# Fitting an antibody to a HEAT repeat protein, one side chain at a time

A surface that mixes greasy and charged side chains poses an awkward problem. A binder gains by shielding the greasy parts from water, but it pays for any charge it buries without a partner. Our target, a HEAT repeat domain-containing protein from Mycobacteriales, presents just such a site, with tryptophans, leucines and valines close to acidic and basic residues on its helices and loops.

The target sequence is: MKVAKANLVAMLLEAGEENAAVLLARSTLPDELDTDTDLEVLVSFGLDPEQVDEVARMAIGALEPDDVNTRRRRDLMDKTISRRWADLVDRWQK

The binder is an antibody Fv with this starting sequence: VH: QVQLQESGPGLVKPSQTLSLTCSFSGFSLSTDFTLVGWIRQPSGKGLEWLAHINFLDIKGYNPSLKSRLTISKDTSKNQVSLKITSVTAADTAVYFCAHGYAEPGYFWYWGQGTLVTVSS VL: DIQMTQSTSSLSASVGDRVTITCRASQSIGKDLNWYQQKPGKAVKLLIYYPKFLHSGVPSRFSGSGSGTDYTLTISSLQQEDFATYFCQQSRSYPLTFGQGTKLEIK

Backbone model:
């Protein structure tokens, strides 16, 4: 399935898959990714193929209007990703 | 397509340092959340994880061998090196390098292995 | 350290047989269990990860199951090319550890 990386990150955060969302957000994967050809990399973020398929279906159907609530939600997402990234880097260095 | 190939000396004398090189293609150790690990297999025995290095140059070592192991990478050459100091006959094995990712500890693609014999 | 035990070191079977190989962890490892196939002189191949998912290109006659501490690899109809040594491996904690292997031989 073709899916926007940003939409997939948002759906992973909503599903409680914060580590996978952080890794995906910080990855070098393109802005539009394919869950079939990129499956191995997505699984490497701690997801199984069933989770990838489920979240990708939600991400494809997600259309977000450009309004204050959507922008506020994206800002909160960015802050969560920055916090969790710092936590992951600290964990790797121990 | 991911490919890895080990190269080594074949024969090493006891007490010397064993040096191994893994050359790879189809991924990057600088930008892809990737990891290269070294695993060995003595003749007729199981697999033993030795060390790994990831895209952030963060290293892990098997605690039973840690004092003798050094892993390093040269991302411009797509190579990973492993050194084992003070070798003995117990270090005679087939040595594999393998590709994985920083988090899961899975080895998705392996080289064919290179035999190293420690003998006088 | 988490020890991985494959209680059977060698198993004889015929082409067409259903084969089951078992693996036990010394503590719970959840979904962090993988299976590898090794043939002499060949690269080791990842078969199964997250105990039940097939790596790309692995035939559907291979399946994996288990959770907690007990895991199985099943070959539903053994083929000539399946005679090899099979290893389980945990990725829950470092050091990464493998089972000692189960060699599947022609009967």
């Amino acid at each position: 399935m073709k899916v926007a990386k940003a939409n997939l990150v948002a759906m992973l955060l909503e599903a409680g898959e914060e580590n996978a969302a952080v890794l995906l957000a910080r990855s070098t994967l393109p802005d539009e990714l394919d869950t079939d050809t990129d499956l191995e990399v997505l699984v490497s973020f701690g997801l199984d193929p069933e989770q990838v398929d489920e979240v990708a279906r939600m991400a494809i159907g997600a259309l977000e209007p450009d309004d204050v609530n959507t922008r506020r939600r994206r800002d909160l997402m960015d802050k969560t990703i920055s916090r969790r990234w710092a936590d992951l880097v600290d964990r790797w260095q121990k | 397509q991911v490919q890895l190939q080990e190269s080594g000396p074949g024969l090493v004398k006891p007490s010397q340092t064993l040096s191994l090189t893994c050359s790879f293609s189809g991924f990057s150790l600088s930008t892809d959340f990737t990891l290269v690990g070294w695993i060995r297999q003595p003749s007729g025995k199981g697999l033993e994880w030795l060390a790994h290095i990831n895209f952030l140059d963060i290293k892990g070592y098997n605690p039973s061998l840690k004092s003798r192991l050094t892993i390093s990478k040269d991302t411009s050459k797509n190579q990973v090196s492993l050194k084992i100091t003070s070798v003995t006959a117990a270090d005679t094995a087939v040595y594999f390098c393998a590709h994985g990712y920083a988090e899961p500890g899975y080895f998705w693609y392996w080289g064919q292995g290179t035999l190293v014999t420690v003998s006088s | 350290d988490i020890q991985m035990t494959q209680s059977t070191s060698s198993l004889s079977a015929s082409v067409g047989d259903r084969v089951t190989i078992t693996c036990r962890a010394s503590q719970s490892i959840g979904k962090d269990l993988n299976w590898y196939q090794q043939k002499p002189g060949k690269a080791v191949k990842l078969l199964i990860y997250y105990p039940k998912f097939l790596h790309s290109g692995v035939p559907s006659r291979f399946s994996g199951s288990g959770s907690g501490t007990d895991y199985t690899l099943t070959i539903s109809s053994l083929q000539q090319e399946d005679f090899a040594t099979y290893f389980c491996q945990q990725s829950r904690s470092y050091p990464l550890t493998f089972g000692q292997g189960t060699k599947l031989e022609i009967k």

Residues are numbered sequentially along each chain, with no antibody numbering scheme. All structures and binding effects here are computed predictions, and none has been measured.

In the starting model, heavy-chain CDR-H1 lies against the target around Leu23 and Thr28, CDR-H2 covers target Trp92, and CDR-H3 reaches from that tryptophan to the helix carrying target Glu40. The light chain meets the target from Val43 to Glu50. Each mutant adds one swap to the current lead, the best design so far, and is compared with it.

## 1. Heavy-chain Tyr106 to Phe

Relative to the starting design, heavy-chain Tyr106 to Phe is predicted to favor complex formation. The CDR-H3 tyrosine has no stable contact with the target, and phenylalanine, which lacks its hydroxyl, only grazes target Val43.

Elsewhere, heavy-chain Asp32 gains packing and a backbone hydrogen bond with target Thr28, and heavy-chain Phe33 reaches target Trp92, while heavy-chain Tyr101 loses its hydrogen bond to target Glu40. The benefit may therefore be indirect, arising from how the loops settle. This mutant becomes the current lead.

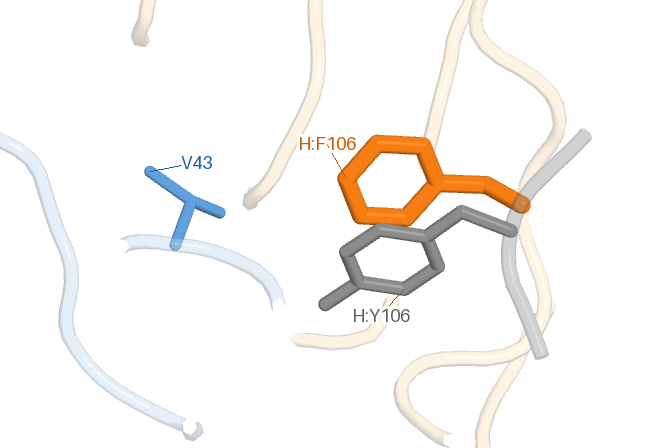
Heavy-chain Tyr106 to Phe beside target Val43, with the old side chain in gray, the new one in orange and the target in blue. Dashes in these pictures mark polar contacts in a single prediction; the text goes by what most predictions agree on, which may be fewer bonds.

## 2. Light-chain Phe53 to Ile

After the swap of light-chain Phe53 to Ile, the antibody is expected to bind far more loosely. The CDR-L2 ring lies across target Asp48, Pro49 and Glu50, whereas isoleucine reaches only the proline. Neighboring light-chain Lys52 also loses its salt bridge to target Glu50. A broad ring probably both covers this stretch and helps keep the charges aligned, so the lead keeps Phe53.

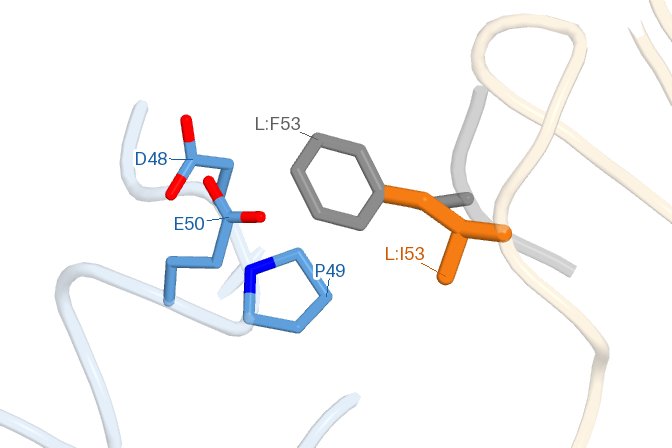
Light-chain Phe53 to Ile, with target Asp48, Pro49 and Glu50.

## 3. Heavy-chain Glu103 to Gln

If heavy-chain Glu103 is swapped to Gln, predicted binding stays about the same. This CDR-H3 glutamate forms a salt bridge with target Arg91 and a hydrogen bond with target Trp92. Glutamine, similar in shape but uncharged, loses both and just brushes target Leu23, Ser44, Phe45, Gly46 and Trp92.

Perhaps the salt bridge does little more than repay the cost of pulling a charge out of water. With no gain, the swap is not carried forward.

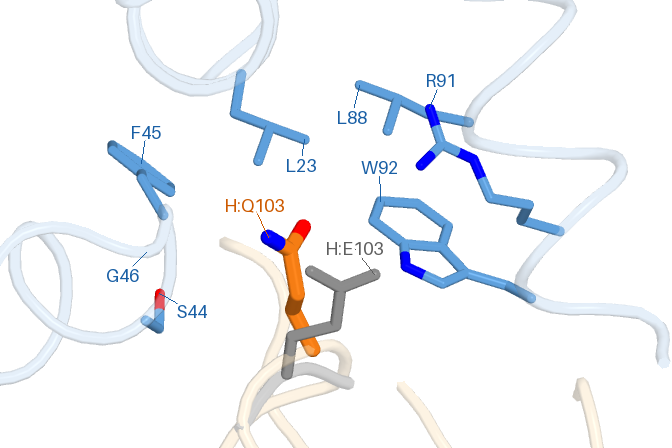
Heavy-chain Glu103 to Gln among target residues including Leu23, Phe45, Arg91 and Trp92.

## 4. Heavy-chain Phe55 to Ser

For modelled binding, heavy-chain Phe55 to Ser is neutral. The CDR-H2 ring rests on target Trp92, while the small serine finds no lasting contact. The ring may be dispensable because heavy-chain Leu56, Ile58 and Ala102 also cover that tryptophan. The current lead is unchanged.

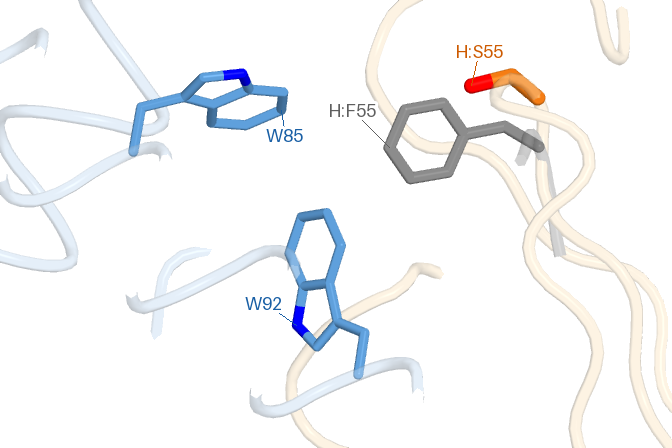
Heavy-chain Phe55 to Ser, with target Trp85 and Trp92.

## 5. Heavy-chain Pro104 to Lys

The heavy-chain Pro104 to Lys mutant is predicted to bind about as well as the current lead. Either residue at this CDR-H3 position sits against target Ser44, and heavy-chain Glu103 picks up contact with target Leu23. Lysine's charge finds no partner on the target, and proline's rigid ring appears not to be essential. The swap is set aside.

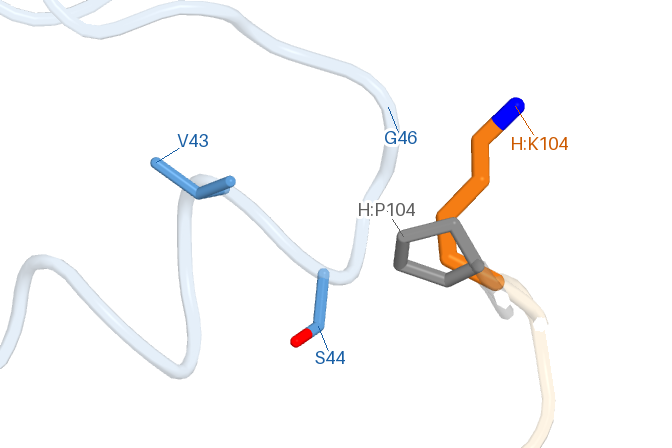
Heavy-chain Pro104 to Lys near target Val43, Ser44 and Gly46.

## 6. Heavy-chain Trp108 to Pro

It seems that heavy-chain Trp108 to Pro, placed in the current lead, is highly unfavorable to predicted binding. The CDR-H3 tryptophan lies against target Glu40 and Val43, about a helical turn apart. The proline mutant cannot be placed reliably on the target, so its contacts are unknown. Losing the wide indole surface is a plausible cause, and proline may also distort the loop. Trp108 stays.

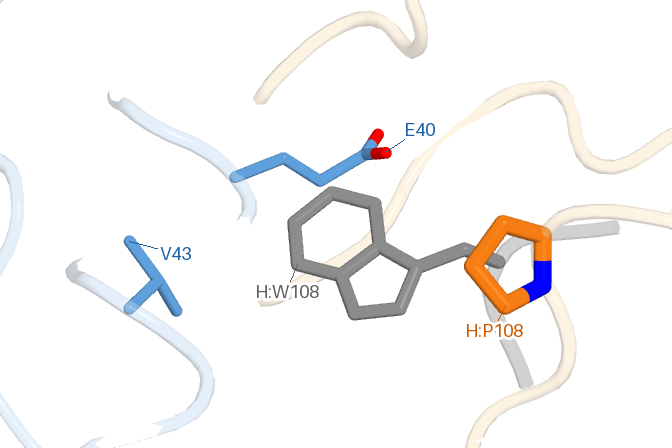
Heavy-chain Trp108 to Pro, with target Glu40 and Val43.

## 7. Light-chain Phe53 to Met

Relative to the current lead, light-chain Phe53 to Met is computed to disfavor complex formation. Methionine keeps contact with target Pro49 and Glu50 but misses Asp48. It covers more of this stretch than isoleucine and costs less, which suggests that coverage is what counts here. The lead retains its phenylalanine.

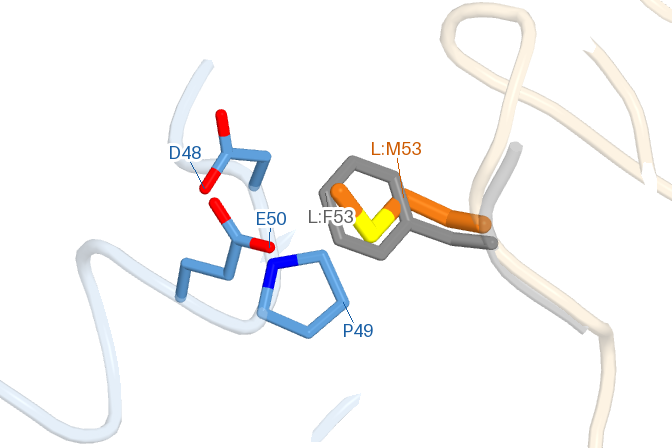
Light-chain Phe53 to Met beside target Asp48, Pro49 and Glu50.

## 8. Heavy-chain Tyr109 to Lys

After heavy-chain Tyr109 is swapped to Lys, the antibody is predicted to bind much more loosely. This CDR-H3 tyrosine leans on target Glu40 and hydrogen-bonds to it. Lysine might look like a natural partner for a glutamate, yet it makes no persistent target contact. A charge on a flexible chain apparently cannot replace a well-positioned ring and hydroxyl, and the swap is dropped.

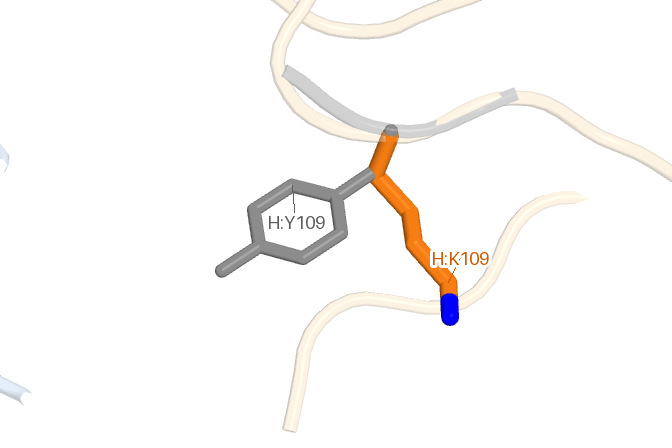
Heavy-chain Tyr109 to Lys, with the old binder superimposed on the new pose.

## 9. Heavy-chain Glu103 to Thr

If heavy-chain Glu103 is changed to Thr, binding is expected to weaken. The links to target Arg91 and Trp92 disappear, leaving only glancing contact with target Leu23 and Ser44. Glutamine loses the same links without penalty, so threonine's shorter, branched shape is a likelier cause than its lack of charge. Glu103 remains.

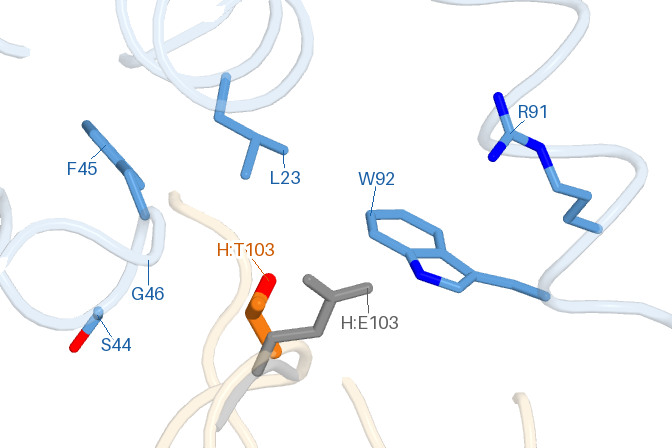
Heavy-chain Glu103 to Thr, with target residues including Leu23, Ser44, Arg91 and Trp92.

## 10. Heavy-chain Glu103 to Gly

For predicted binding, heavy-chain Glu103 to Gly is detrimental. Glycine gives up the salt bridge and hydrogen bond, merely skims target Trp92, and may loosen the loop. Taken together, the swaps here suggest that the position suits a long polar side chain, charged or not. The lead stays as it is.

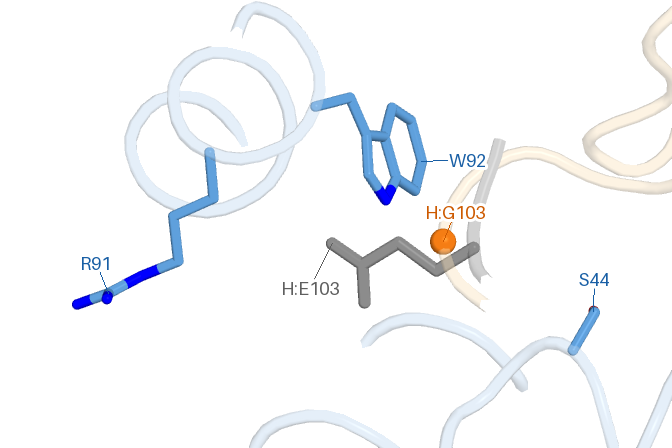
Heavy-chain Glu103 to Gly near target Ser44, Arg91 and Trp92.

## 11. Heavy-chain Phe55 to Arg

The heavy-chain Phe55 to Arg mutant is modelled as a severely compromised binder. Phenylalanine meets target Trp92, but the arginine mutant has no trustworthy pose to compare. Since serine is tolerated, losing the ring is unlikely to explain the drop. More plausibly, a bulky positive side chain fits poorly in this largely hydrophobic patch. The swap is discarded.

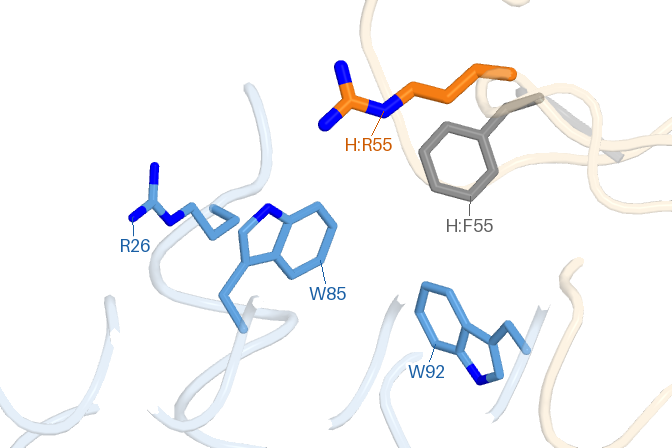
Heavy-chain Phe55 to Arg, with target Arg26, Trp85 and Trp92.

## 12. Heavy-chain Trp108 to Tyr

Placed in the current lead, heavy-chain Trp108 to Tyr seems strongly unfavorable to computed binding. The mutant's position on the target is uncertain, so we cannot tell what becomes of the contacts with target Glu40 and Val43. Being aromatic is apparently not enough, perhaps because tyrosine lacks the breadth of tryptophan's fused rings. The lead keeps Trp108.

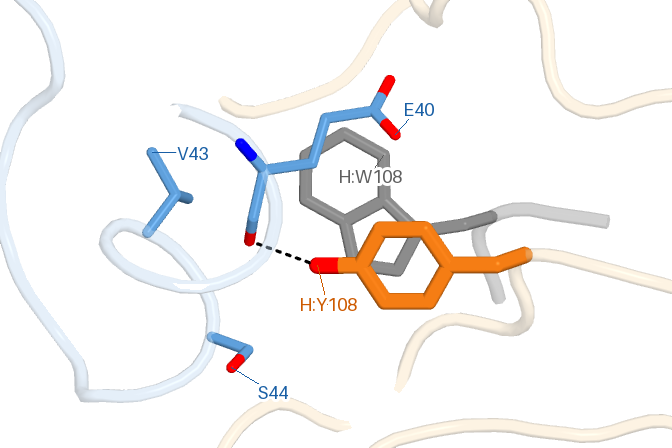
Heavy-chain Trp108 to Tyr beside target Glu40, Val43 and Ser44.

## 13. Heavy-chain Asp32 to Glu

Relative to the current lead, heavy-chain Asp32 to Glu is predicted to disfavor the complex. The CDR-H1 aspartate nestles against target Thr28 and hydrogen-bonds to both its side chain and its backbone. Glutamate, one methylene longer, contacts target Ser27 and Thr28 and bonds to their backbones, but loses the threonine hydroxyl. The shorter acid probably matches this loop's geometry better, and it is retained.

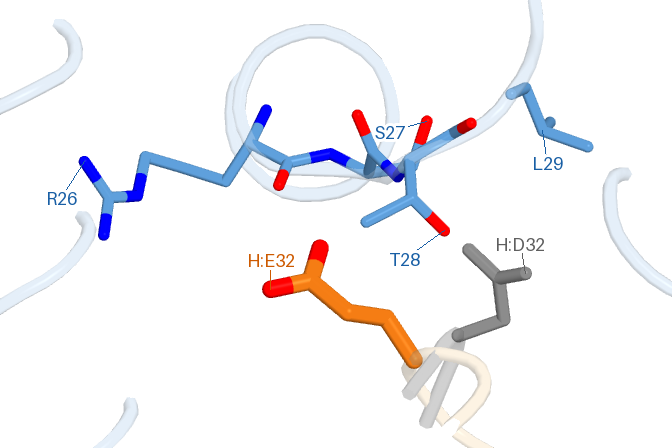
Heavy-chain Asp32 to Glu, with target Arg26, Ser27, Thr28 and Leu29.

## 14. Heavy-chain Asp32 to Pro

After the swap of heavy-chain Asp32 to Pro, predicted binding is far looser. No dependable structure of the complex emerges, so the explanation rests on chemistry. Proline's side chain cannot supply aspartate's hydrogen bonds to target Thr28, and its ring may reshape CDR-H1. Asp32 stays.

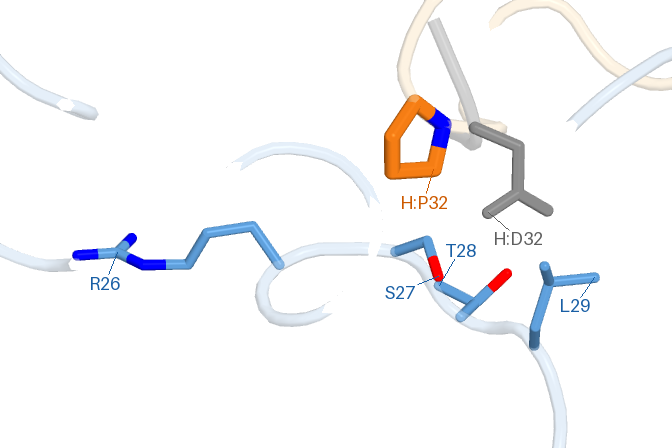
Heavy-chain Asp32 to Pro, superimposed on the earlier design's pose, with target Arg26, Ser27, Thr28 and Leu29.

## 15. Heavy-chain Pro104 to Thr

If heavy-chain Pro104 is swapped to Thr, binding is predicted to improve greatly. Threonine rests against target Ser44 as proline does. Nearby, heavy-chain Tyr101 regains its hydrogen bond to target Glu40 while losing contact with target Val41. Heavy-chain Glu103 now meets target Leu23, and heavy-chain Phe33 lets go of target Trp92.

Lysine also removes the proline and brings the Leu23 contact, with no benefit, so neither change seems sufficient. A compact, branched residue may set the loop in a shape that suits Tyr101, though the contacts do not fully explain so large a gain. This mutant, which also carries heavy-chain Phe106, becomes the current lead.

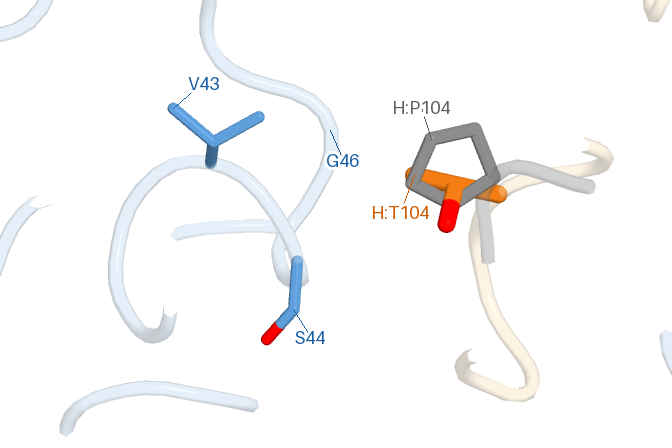
Heavy-chain Pro104 to Thr near target Val43, Ser44 and Gly46.

## 16. Heavy-chain Phe33 to Ile

For computed binding, heavy-chain Phe33 to Ile is detrimental. The CDR-H1 ring sits among target Leu23, Arg26, Ser27, Phe45 and Trp85. Isoleucine keeps Leu23 and Phe45 and adds target Trp92, but loses the rest.

Heavy-chain Thr31 gains contact with target Thr28, and heavy-chain Trp108 gains a hydrogen bond to target Ser44. These apparently do not make up for a less fully covered patch, so Phe33 remains.

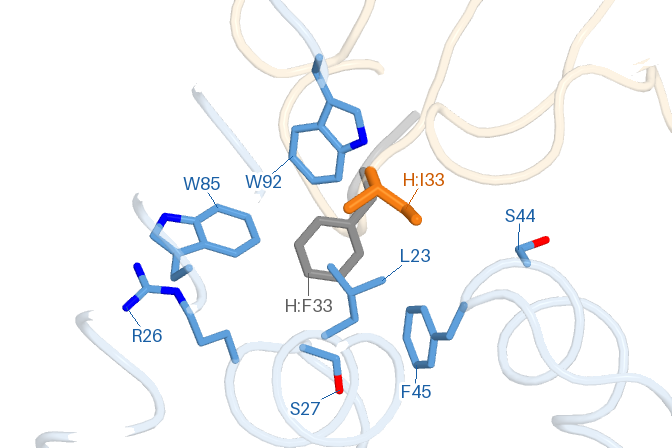
Heavy-chain Phe33 to Ile among target residues including Leu23, Arg26, Ser27, Phe45, Trp85 and Trp92.

## 17. Heavy-chain Trp108 to Phe

The heavy-chain Trp108 to Phe mutant is predicted to be a much poorer binder. The smaller ring still lies on target Glu40 but no longer reaches Val43, and heavy-chain Tyr101 loses its hydrogen bond to Glu40. This supports the idea that spanning the target helix takes the whole indole. The swap is not kept.

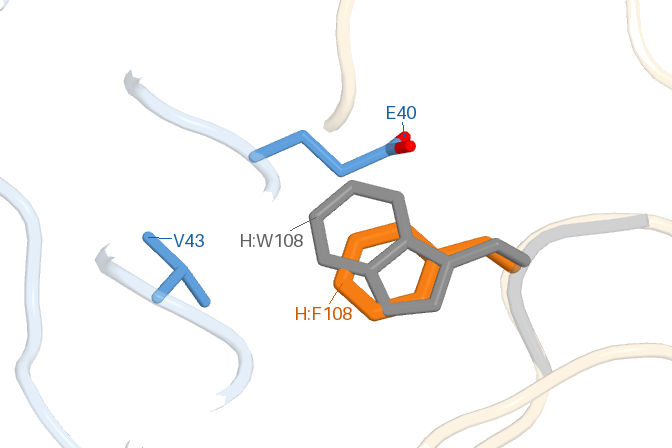
Heavy-chain Trp108 to Phe, with target Glu40 and Val43.

## The best design of the series

The best design combines heavy-chain Tyr106 to Phe with heavy-chain Pro104 to Thr, both in CDR-H3. It is predicted to bind far better than the start, and its interface is modelled with confidence.

Its sequence is: VH: QVQLQESGPGLVKPSQTLSLTCSFSGFSLSTDFTLVGWIRQPSGKGLEWLAHINFLDIKGYNPSLKSRLTISKDTSKNQVSLKITSVTAADTAVYFCAHGYAETGFFWYWGQGTLVTVSS VL: DIQMTQSTSSLSASVGDRVTITCRASQSIGKDLNWYQQKPGKAVKLLIYYPKFLHSGVPSRFSGSGSGTDYTLTISSLQQEDFATYFCQQSRSYPLTFGQGTKLEIK

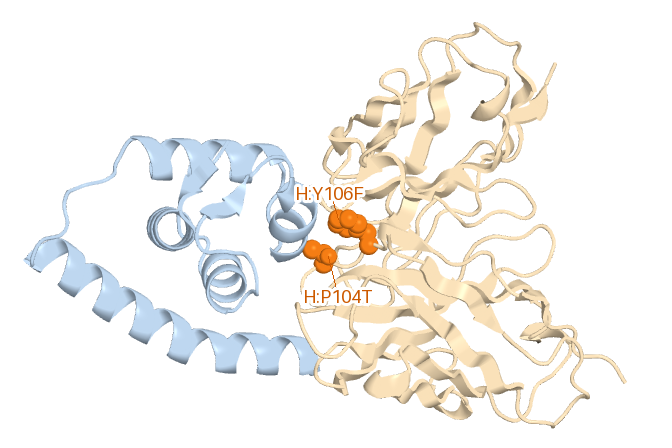
The whole final complex, with the target in pale blue, the binder in pale orange and the side chains that differ from the start as orange spheres.

## What this target wants from a binder

The predictions favor aromatic side chains of the right shape at the positions that carry the interface. These are heavy-chain Trp108 across target Glu40 and Val43, heavy-chain Tyr109 bonded to target Glu40, heavy-chain Phe33 in the patch around target Leu23 and Phe45, and light-chain Phe53 over target Asp48 through Glu50.

At the polar positions, reach appears to matter. The models prefer a short aspartate at heavy-chain position 32, facing target Thr28, and a longer glutamate or glutamine at heavy-chain position 103. They also favor heavy-chain Thr104 and Phe106, possibly for the way they seat their neighbors.

The predictions argue against shrinking the key rings or replacing them with nonaromatic side chains, including lysine opposite target Glu40. They also disfavor proline at heavy-chain positions 32 and 108. Heavy-chain position 55, beside target Trp92, accepts phenylalanine or serine in the models, but arginine there is best avoided.